A phenylalanine on a helix of the target, a MoaD/ThiS family protein, stands out as the aromatic residue in a site otherwise built of aliphatic, polar and charged side chains. The binder is a nanobody, numbered sequentially along its chain rather than by an antibody scheme. All structures and binding effects described here are computed, and nothing has been measured.

Target sequence: MPIHVKLFGDLRKKVDETISGTASLRLNVDDPEIERISDFLKKFNIGENEVYHIFVNTRYAGLTKKVKDGDKVSLFPANMSVLYKWYFKREENE

Starting nanobody: EVQLVESGGGLVQAGGSLRLSCVASGITIKGKRMAWYRQPPGNERDWVATIIERITAYADSVKGRFTVSRDNAKNTLYLQMNSLEPEDTATYYCWDYKNKIWGQGTLVTVSS

The two are predicted to dock like this:
Amino acid sequence: MPIHVKLFGDLRKKVDETISGTASLRLNVDDPEIERISDFLKKFNIGENEVYHIFVNTRYAGLTKKVKDGDKVSLFPANMSVLYKWYFKREENE
Amino acid sequence: EVQLVESGGGLVQAGGSLRLSCVASGITIKGKRMAWYRQPPGNERDWVATIIERITAYADSVKGRFTVSRDNAKNTLYLQMNSLEPEDTATYYCWDYKNKIWGQGTLVTVSS
């Protein structure tokens, strides 16, 4: 059972540069080498400065947050609205 | 020389299934970032799916119906297409992100 990652905004272009529109992009991540958020970022060559908001199962999280099969991860870029921020609990680096 | 050769297209009724193949030569596709695109008649190429090792992503229009996979022993990328709709009618291309190479395409026609 994979990890489900949603990419928002221009982060989607790390998967395919032709992606356009406003909808989020969902990835199915079935890779045992990805144990933490930072591992996912490295695999896709996403800089830490390109991701400003990380959510794991609707809770705010940090780069070192461990992930497991079935987790739902959302990654937001620096240039998106912060309206999700007030909705979710903040959960940084456990 | 790097080549990608798609096959498996054809005429199918709506609701049917097809499996497309993309055989690579001149490169080893194991672990590499690959994609399927499609070009509907008279339209631009649209992204369909991307695979990187065991990570997959799909366009919303095909999610839940299409599955991208690869067979490393056969150096072949697959696109399993289920619950086909007339809107899926297009020429399908595989794409190698690193070498920026298209295949020749394989035509899929879905009749209502």

That phenylalanine, Phe44, forms a hydrophobic patch with the target's Leu27 and Val29. The nanobody's CDR2 covers it with Ile52 and Ile55, and pairs its own backbone with that of target Asn28 and Asp30. Another stretch of the target, from Lys14 to Ile19, meets Arg33 of CDR1, Tyr97 of CDR3 and the framework residues Tyr37 and Trp47. Each variant is made from the running best and compared with it, beginning with this starting design.

What happens when I55V and T56V put adjacent valines into CDR2? The variant comes out far behind in the prediction. Val55, a carbon shorter than isoleucine, still rests on target Val29 and Phe44 but no longer reaches Leu27 or Lys43. Val56 only grazes target Asn28, with which Thr56 makes a backbone hydrogen bond. The nanobody also shifts, and its Arg54 loses backbone pairing with target Asp30. Thinner packing and a loosened backbone plausibly both contribute, though the two replacements cannot be judged separately.

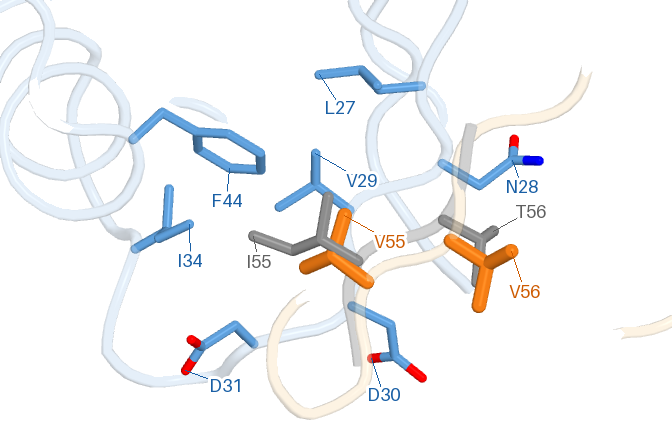
I55V and T56V near target Leu27, Asn28, Val29 and Phe44, with old side chains in gray, new ones in orange and target residues in blue. Throughout, dashed lines are the polar contacts of just the one model drawn; a bond that most other predictions lack is treated as absent in the text.

How does a larger ring in CDR3, Y97W, fare? It is expected to reduce affinity sharply. Tyr97 lies against target Asp16 and hydrogen-bonds to it, whereas Trp97 leaves that residue for Lys14, Val15 and Glu17. The binder's Lys100 gains a salt bridge with target Glu17, but its Arg33 and Arg54 each lose a hydrogen bond to the target's backbone. A tyrosine hydroxyl is a good partner for a carboxylate, and extra ring surface apparently cannot stand in for it.

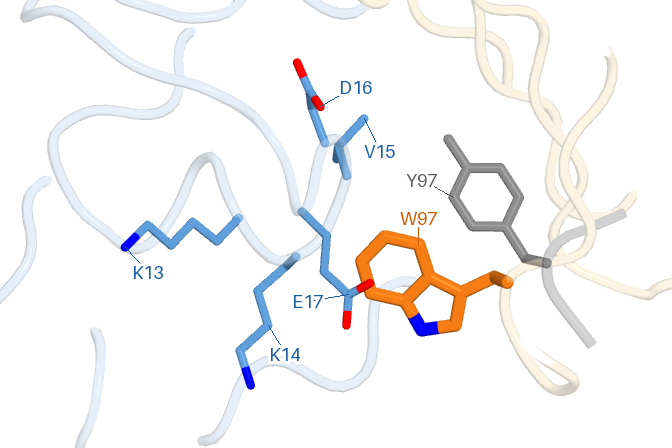
Y97W beside target Lys14, Val15, Asp16 and Glu17.

What if two charged residues turn hydrophobic, through R33M in CDR1 and E53I in CDR2? The prediction puts this variant far behind. In the running best, Arg33 hydrogen-bonds to the backbone of target Lys14 and Val15, and Glu53 forms a salt bridge with target Lys43. Neither new side chain can do such polar work, which may explain the result. The variant has no reliable modelled placement, so its own contacts are unknown.

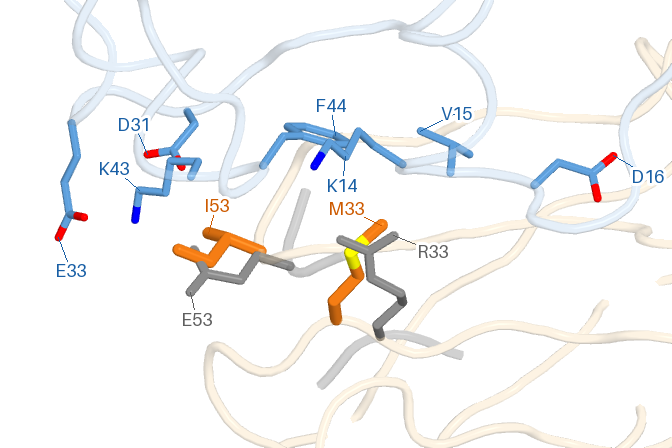
R33M and E53I with target Lys14, Val15, Asp31, Glu33 and Lys43.

How does CDR2 respond to the added bulk of T50L and A57Y? A large drop in affinity is predicted. Thr50 sits against target Val15, and Ala57 against Leu25 and Leu27 of the target's strand. With the replacements, the computation settles on no trustworthy arrangement. Crowding is a reasonable guess, since a tyrosine ring needs much more room than an alanine methyl, but either replacement could be responsible.

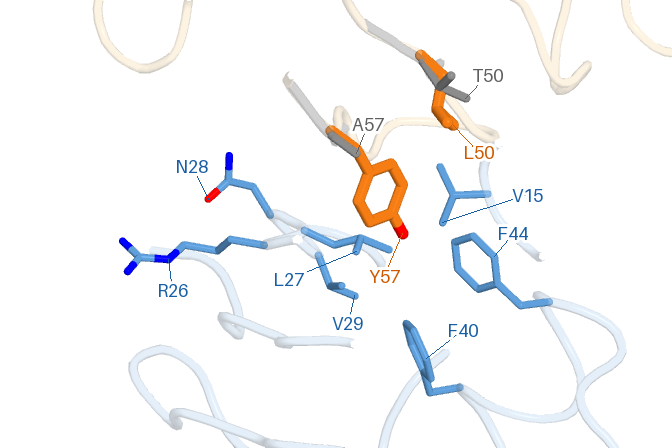
T50L and A57Y laid onto the earlier design's pose, near target Val15, Leu27 and Phe44.

What comes of pairing R54K in CDR2 with Y97W in CDR3? This variant also falls far behind in the prediction, and its position on the target is uncertain. Arg54 engages target Asp30 through packing, hydrogen bonds and a salt bridge; lysine keeps the charge but lacks arginine's broad hydrogen-bonding head. Because Y97W alone already does badly, giving up the bond to target Asp16, this pair says little about lysine at position 54.

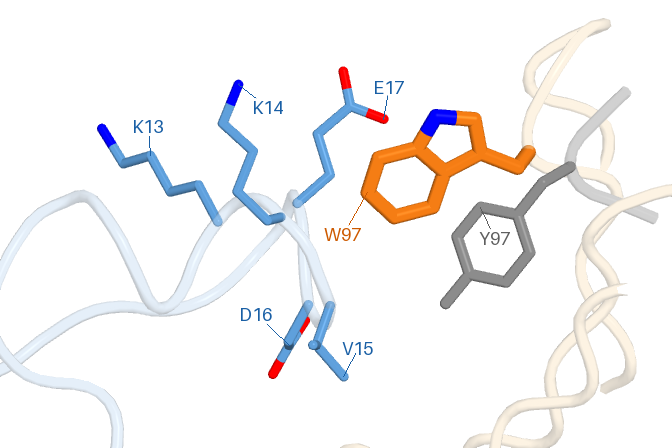
The Y97W replacement of this variant, with target residues Lys13 through Glu17.

What do two new acids, R33E in CDR1 and Y97D in CDR3, bring? They are expected to reduce affinity greatly, and no dependable complex emerges. Arg33 and Tyr97 bond to the target's backbone oxygens and to its Asp16, respectively. Carboxylates cannot donate those hydrogen bonds, and they would probably be repelled by target Asp16 and Glu17. The starting design remains the running best.

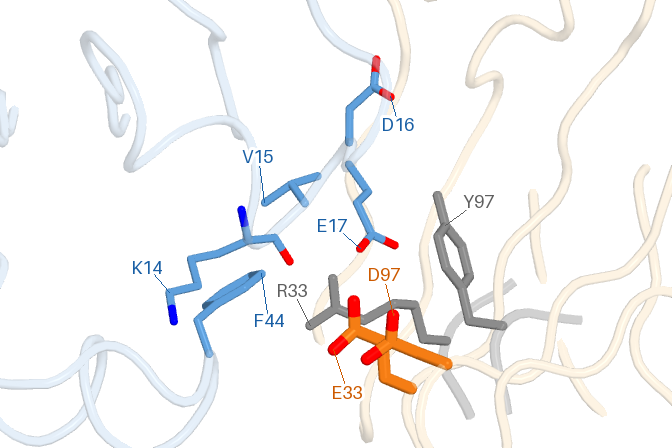
R33E and Y97D near target Lys14, Val15, Asp16 and Glu17.

Where do R33K in CDR1 and Y58H in CDR2 leave the design? It comes out ahead in the prediction, and both replacements are carried forward. Lys33 preserves arginine's hydrogen bonds to the backbone of target Lys14 and Val15, along with the packing on Val15, as suits another long, positive donor. His58, like the tyrosine before it, only brushes the target's strand. Elsewhere, binder Glu53 loses both its salt bridge with target Lys43 and its unfavorable closeness to target Glu33. These contacts offer no clear reason for the gain, and neither replacement can claim it alone.

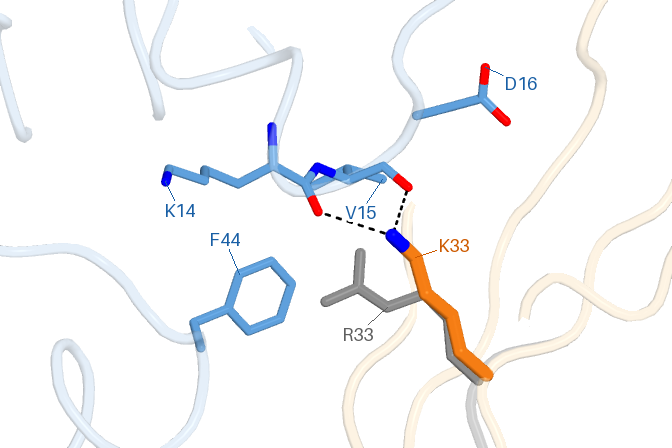
R33K beside target Lys14, Val15, Asp16 and Phe44.

What is the effect of R54K together with I55D in CDR2? Predicted affinity falls steeply, and the variant cannot be placed with confidence. In the running best, Arg54 holds target Asp30 while Ile55 nestles among target Leu27, Val29 and Phe44. Burying an aspartate there would strip water from a charge, a likely penalty, although the lysine's share remains unknown.

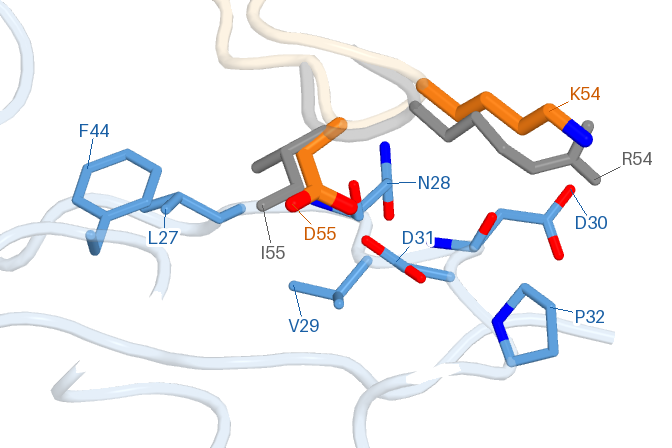
R54K and I55D laid onto the earlier design's pose, with target Leu27, Val29, Asp30 and Phe44.

What does shortening a CDR2 acid by E53D do? It is expected to enhance affinity, and the variant becomes the running best. Glu53 by now scarcely meets target Lys43, while Asp53 packs against it and forms a salt bridge. The binder's Ile52 and Ile55 also gain contact with that lysine, though its Ala57 loses target Leu27. The shorter side chain seems to draw the loop snugly around Lys43, outweighing its nearness to the like charges of target Asp31 and Glu33.

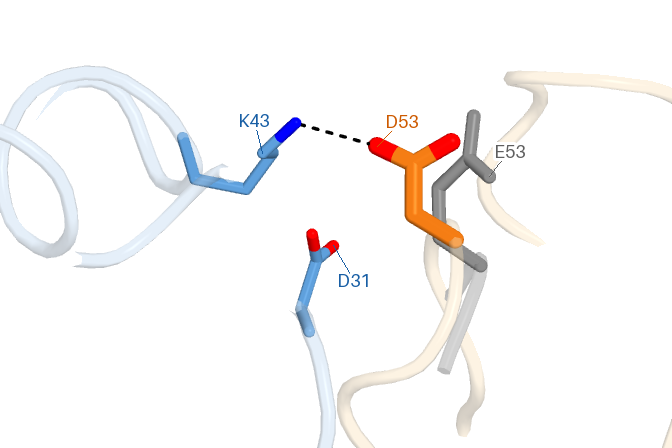
E53D with target Asp31 and Lys43.

How do the CDR2 neighbors T56V and A57T perform? They come out far behind in the prediction, without a credible bound structure. In the running best, Thr56 pairs its backbone with target Asn28, and Ala57 touches target Leu25. Valine has the same backbone groups as threonine, so any effect on that pairing would be indirect. A branched residue at position 57 might hold the chains apart, but there are no new contacts to confirm this.

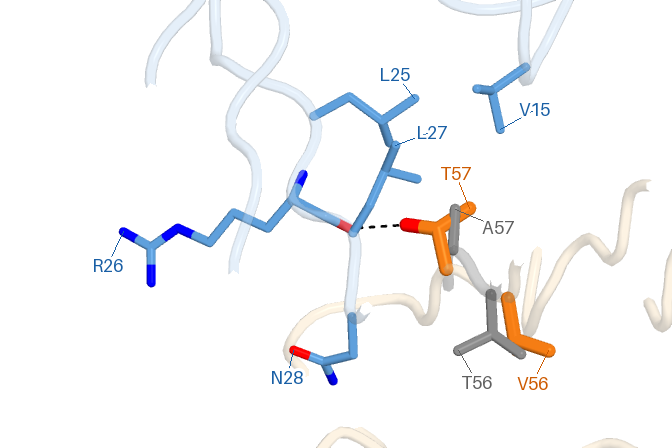
T56V and A57T near target Leu25, Arg26, Leu27 and Asn28.

What follows when D53W and A57Y bring aromatic rings into CDR2? The pair is expected to reduce affinity by a wide margin. Tryptophan cannot reproduce the salt bridge from Asp53 to target Lys43, and tyrosine must fit where a small alanine meets target Leu25. Lost charge pairing and crowding are both plausible, though the modelled complex is too uncertain to show either.

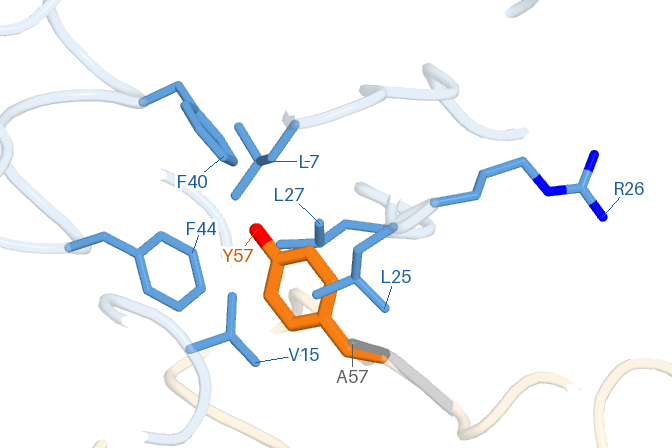
A57Y laid onto the earlier design's pose, among target Val15, Leu25, Leu27, Phe40 and Phe44.

What if D53M and R54N make two adjacent CDR2 positions neutral? The variant trails far behind in the prediction. Met53 only skims target Asp31 and Lys43, and the binder's Ile52 and Ile55 lose Lys43 as well. Asn54 keeps the hydrogen bonds and packing at target Asp30, but the salt bridges to Asp30 and Lys43 are gone. Since the backbone pairing survives, the result suggests that charge matters in this part of the loop, without showing which position matters more.

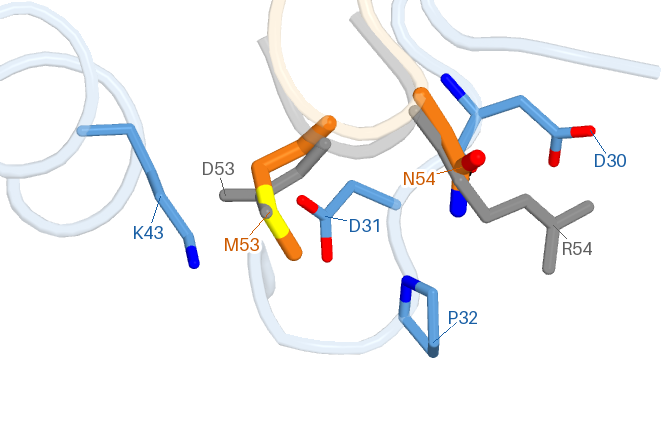
D53M and R54N beside target Asp30, Asp31, Pro32 and Lys43.

How does moving a methyl branch in CDR2, through I55L, turn out? It is expected to reduce affinity substantially. Ile55 contacts target Leu27, Val29, Ile34, Lys43 and Phe44. Leu55 gives up Ile34 and Lys43 while reaching target Phe40, and binder Ile52 also loses Lys43. The two side chains are alike in size and greasiness, so this lone replacement points to shape as what the patch distinguishes.

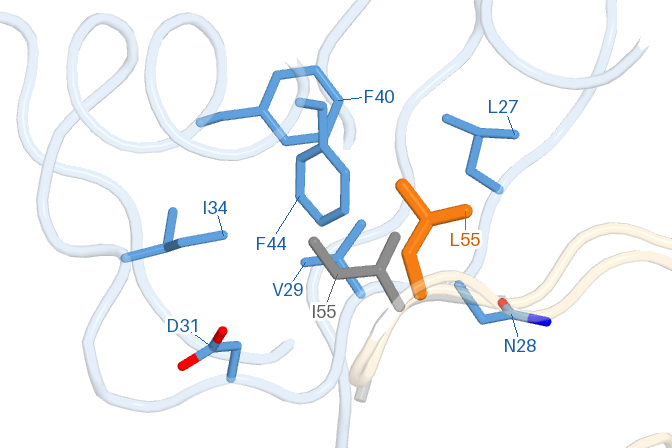
I55L among target Leu27, Val29, Ile34, Phe40 and Phe44.

What results from I52T with A57V, both in CDR2? The prediction leaves this variant far behind the running best. Thr52 stays on target Phe44 but trades isoleucine's packing against Lys43 for a hydrogen bond to its backbone. Val57 meets target Leu27 and Phe44, where alanine meets Leu25. The nanobody shifts, its Lys33 letting go of target Val15 and its Trp47 of target Ile19. New contacts appear, including a salt bridge from binder Lys100 to target Glu17, but they seem not to repay the displacement.

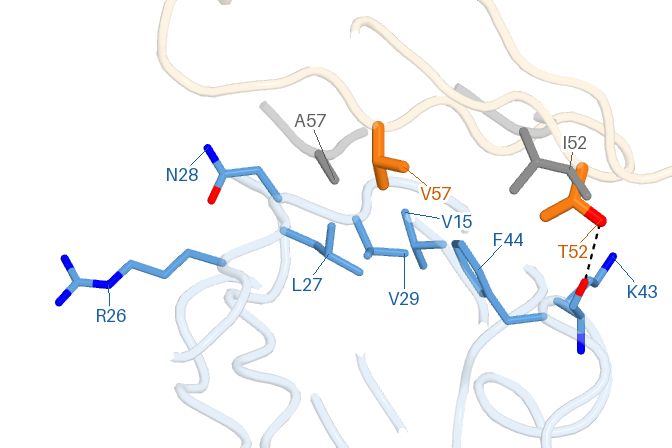
I52T and A57V with target Val15, Leu27, Lys43 and Phe44.

How does the design fare with I52L in CDR2 and K100R in CDR3? It comes out ahead in the prediction, and both replacements join the running best. Leu52 lies against target Lys43 and Phe44, just as isoleucine does. Arg100 makes glancing contact with target Glu17, whereas Lys100 has no consistent partner. Meanwhile, binder Lys33 stops packing against target Val15, and binder Ile55 against target Lys43. A better leucine fit or attraction to Glu17 could help, but the contacts do not settle the cause.

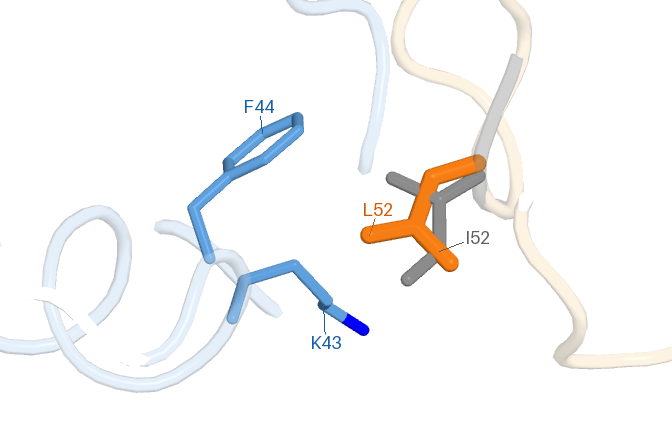
I52L beside target Lys43 and Phe44.

What does a neutral amide in CDR1, K33Q, do? It is expected to reduce affinity, so lysine stays. Lys33 hydrogen-bonds to the backbone of target Lys14 and Val15; Gln33 keeps the bond to Lys14, drops that to Val15 and leans on target Phe44. In the framework, Tyr37 loses target Thr18 and Trp47 loses target Ile19. Although binder Tyr97 picks up a bond to the Val15 backbone, a positive donor at position 33 appears better suited to the carbonyls at the end of this target helix.

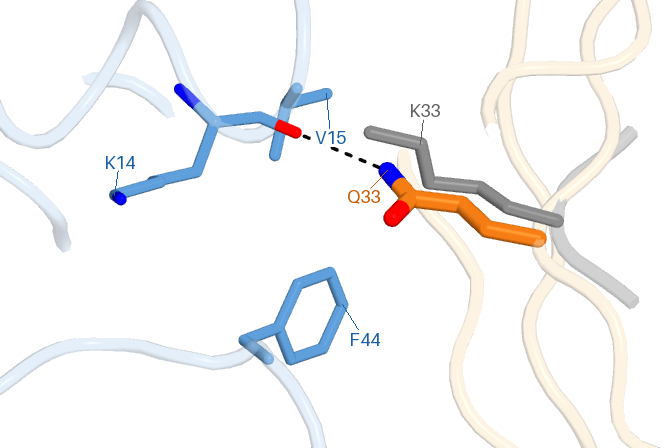
K33Q with target Lys14, Val15 and Phe44.

The best design overall carries R33K, I52L, E53D, Y58H and K100R. It comes out far ahead of the starting nanobody in the prediction, and its interface is modelled with confidence.

Final nanobody: EVQLVESGGGLVQAGGSLRLSCVASGITIKGKKMAWYRQPPGNERDWVATILDRITAHADSVKGRFTVSRDNAKNTLYLQMNSLEPEDTATYYCWDYKNRIWGQGTLVTVSS

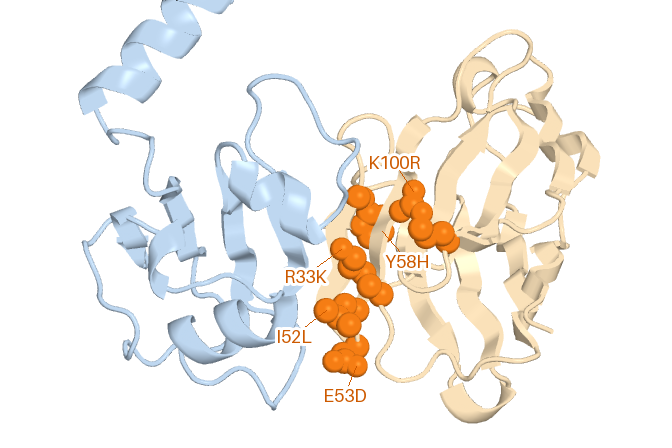
The whole final complex, with the target in pale blue, the binder in pale orange and side chains that differ from the start as orange spheres.

The predictions favor a binder whose CDR2 closely fits the hydrophobic patch around target Phe44. That means isoleucine at position 55, against target Leu27, Val29 and Phe44, and an aliphatic residue such as leucine at 52. Around them, the predictions prefer a short acid at 53 for target Lys43. The best design also retains Arg54 for target Asp30, Thr56 paired with the backbone of target Asn28, and the small Thr50 and Ala57, though the evidence at these positions comes only from paired replacements.

Along target Lys14 to Ile19, the predictions favor hydrogen-bond donors: lysine at binder position 33 for the backbone oxygens and tyrosine at 97 for target Asp16, supported by the unvaried framework residues Tyr37 and Trp47. His58 and Arg100 sit at the binder's margins, and their individual worth is unknown. The clearest things to avoid are leucine at 55, tryptophan at 97 and, less severely, glutamine at 33. The paired variants also argue against putting charge into the hydrophobic patch, placing acids near target Asp16, neutralizing positions 53 and 54 together, and adding bulk at 57.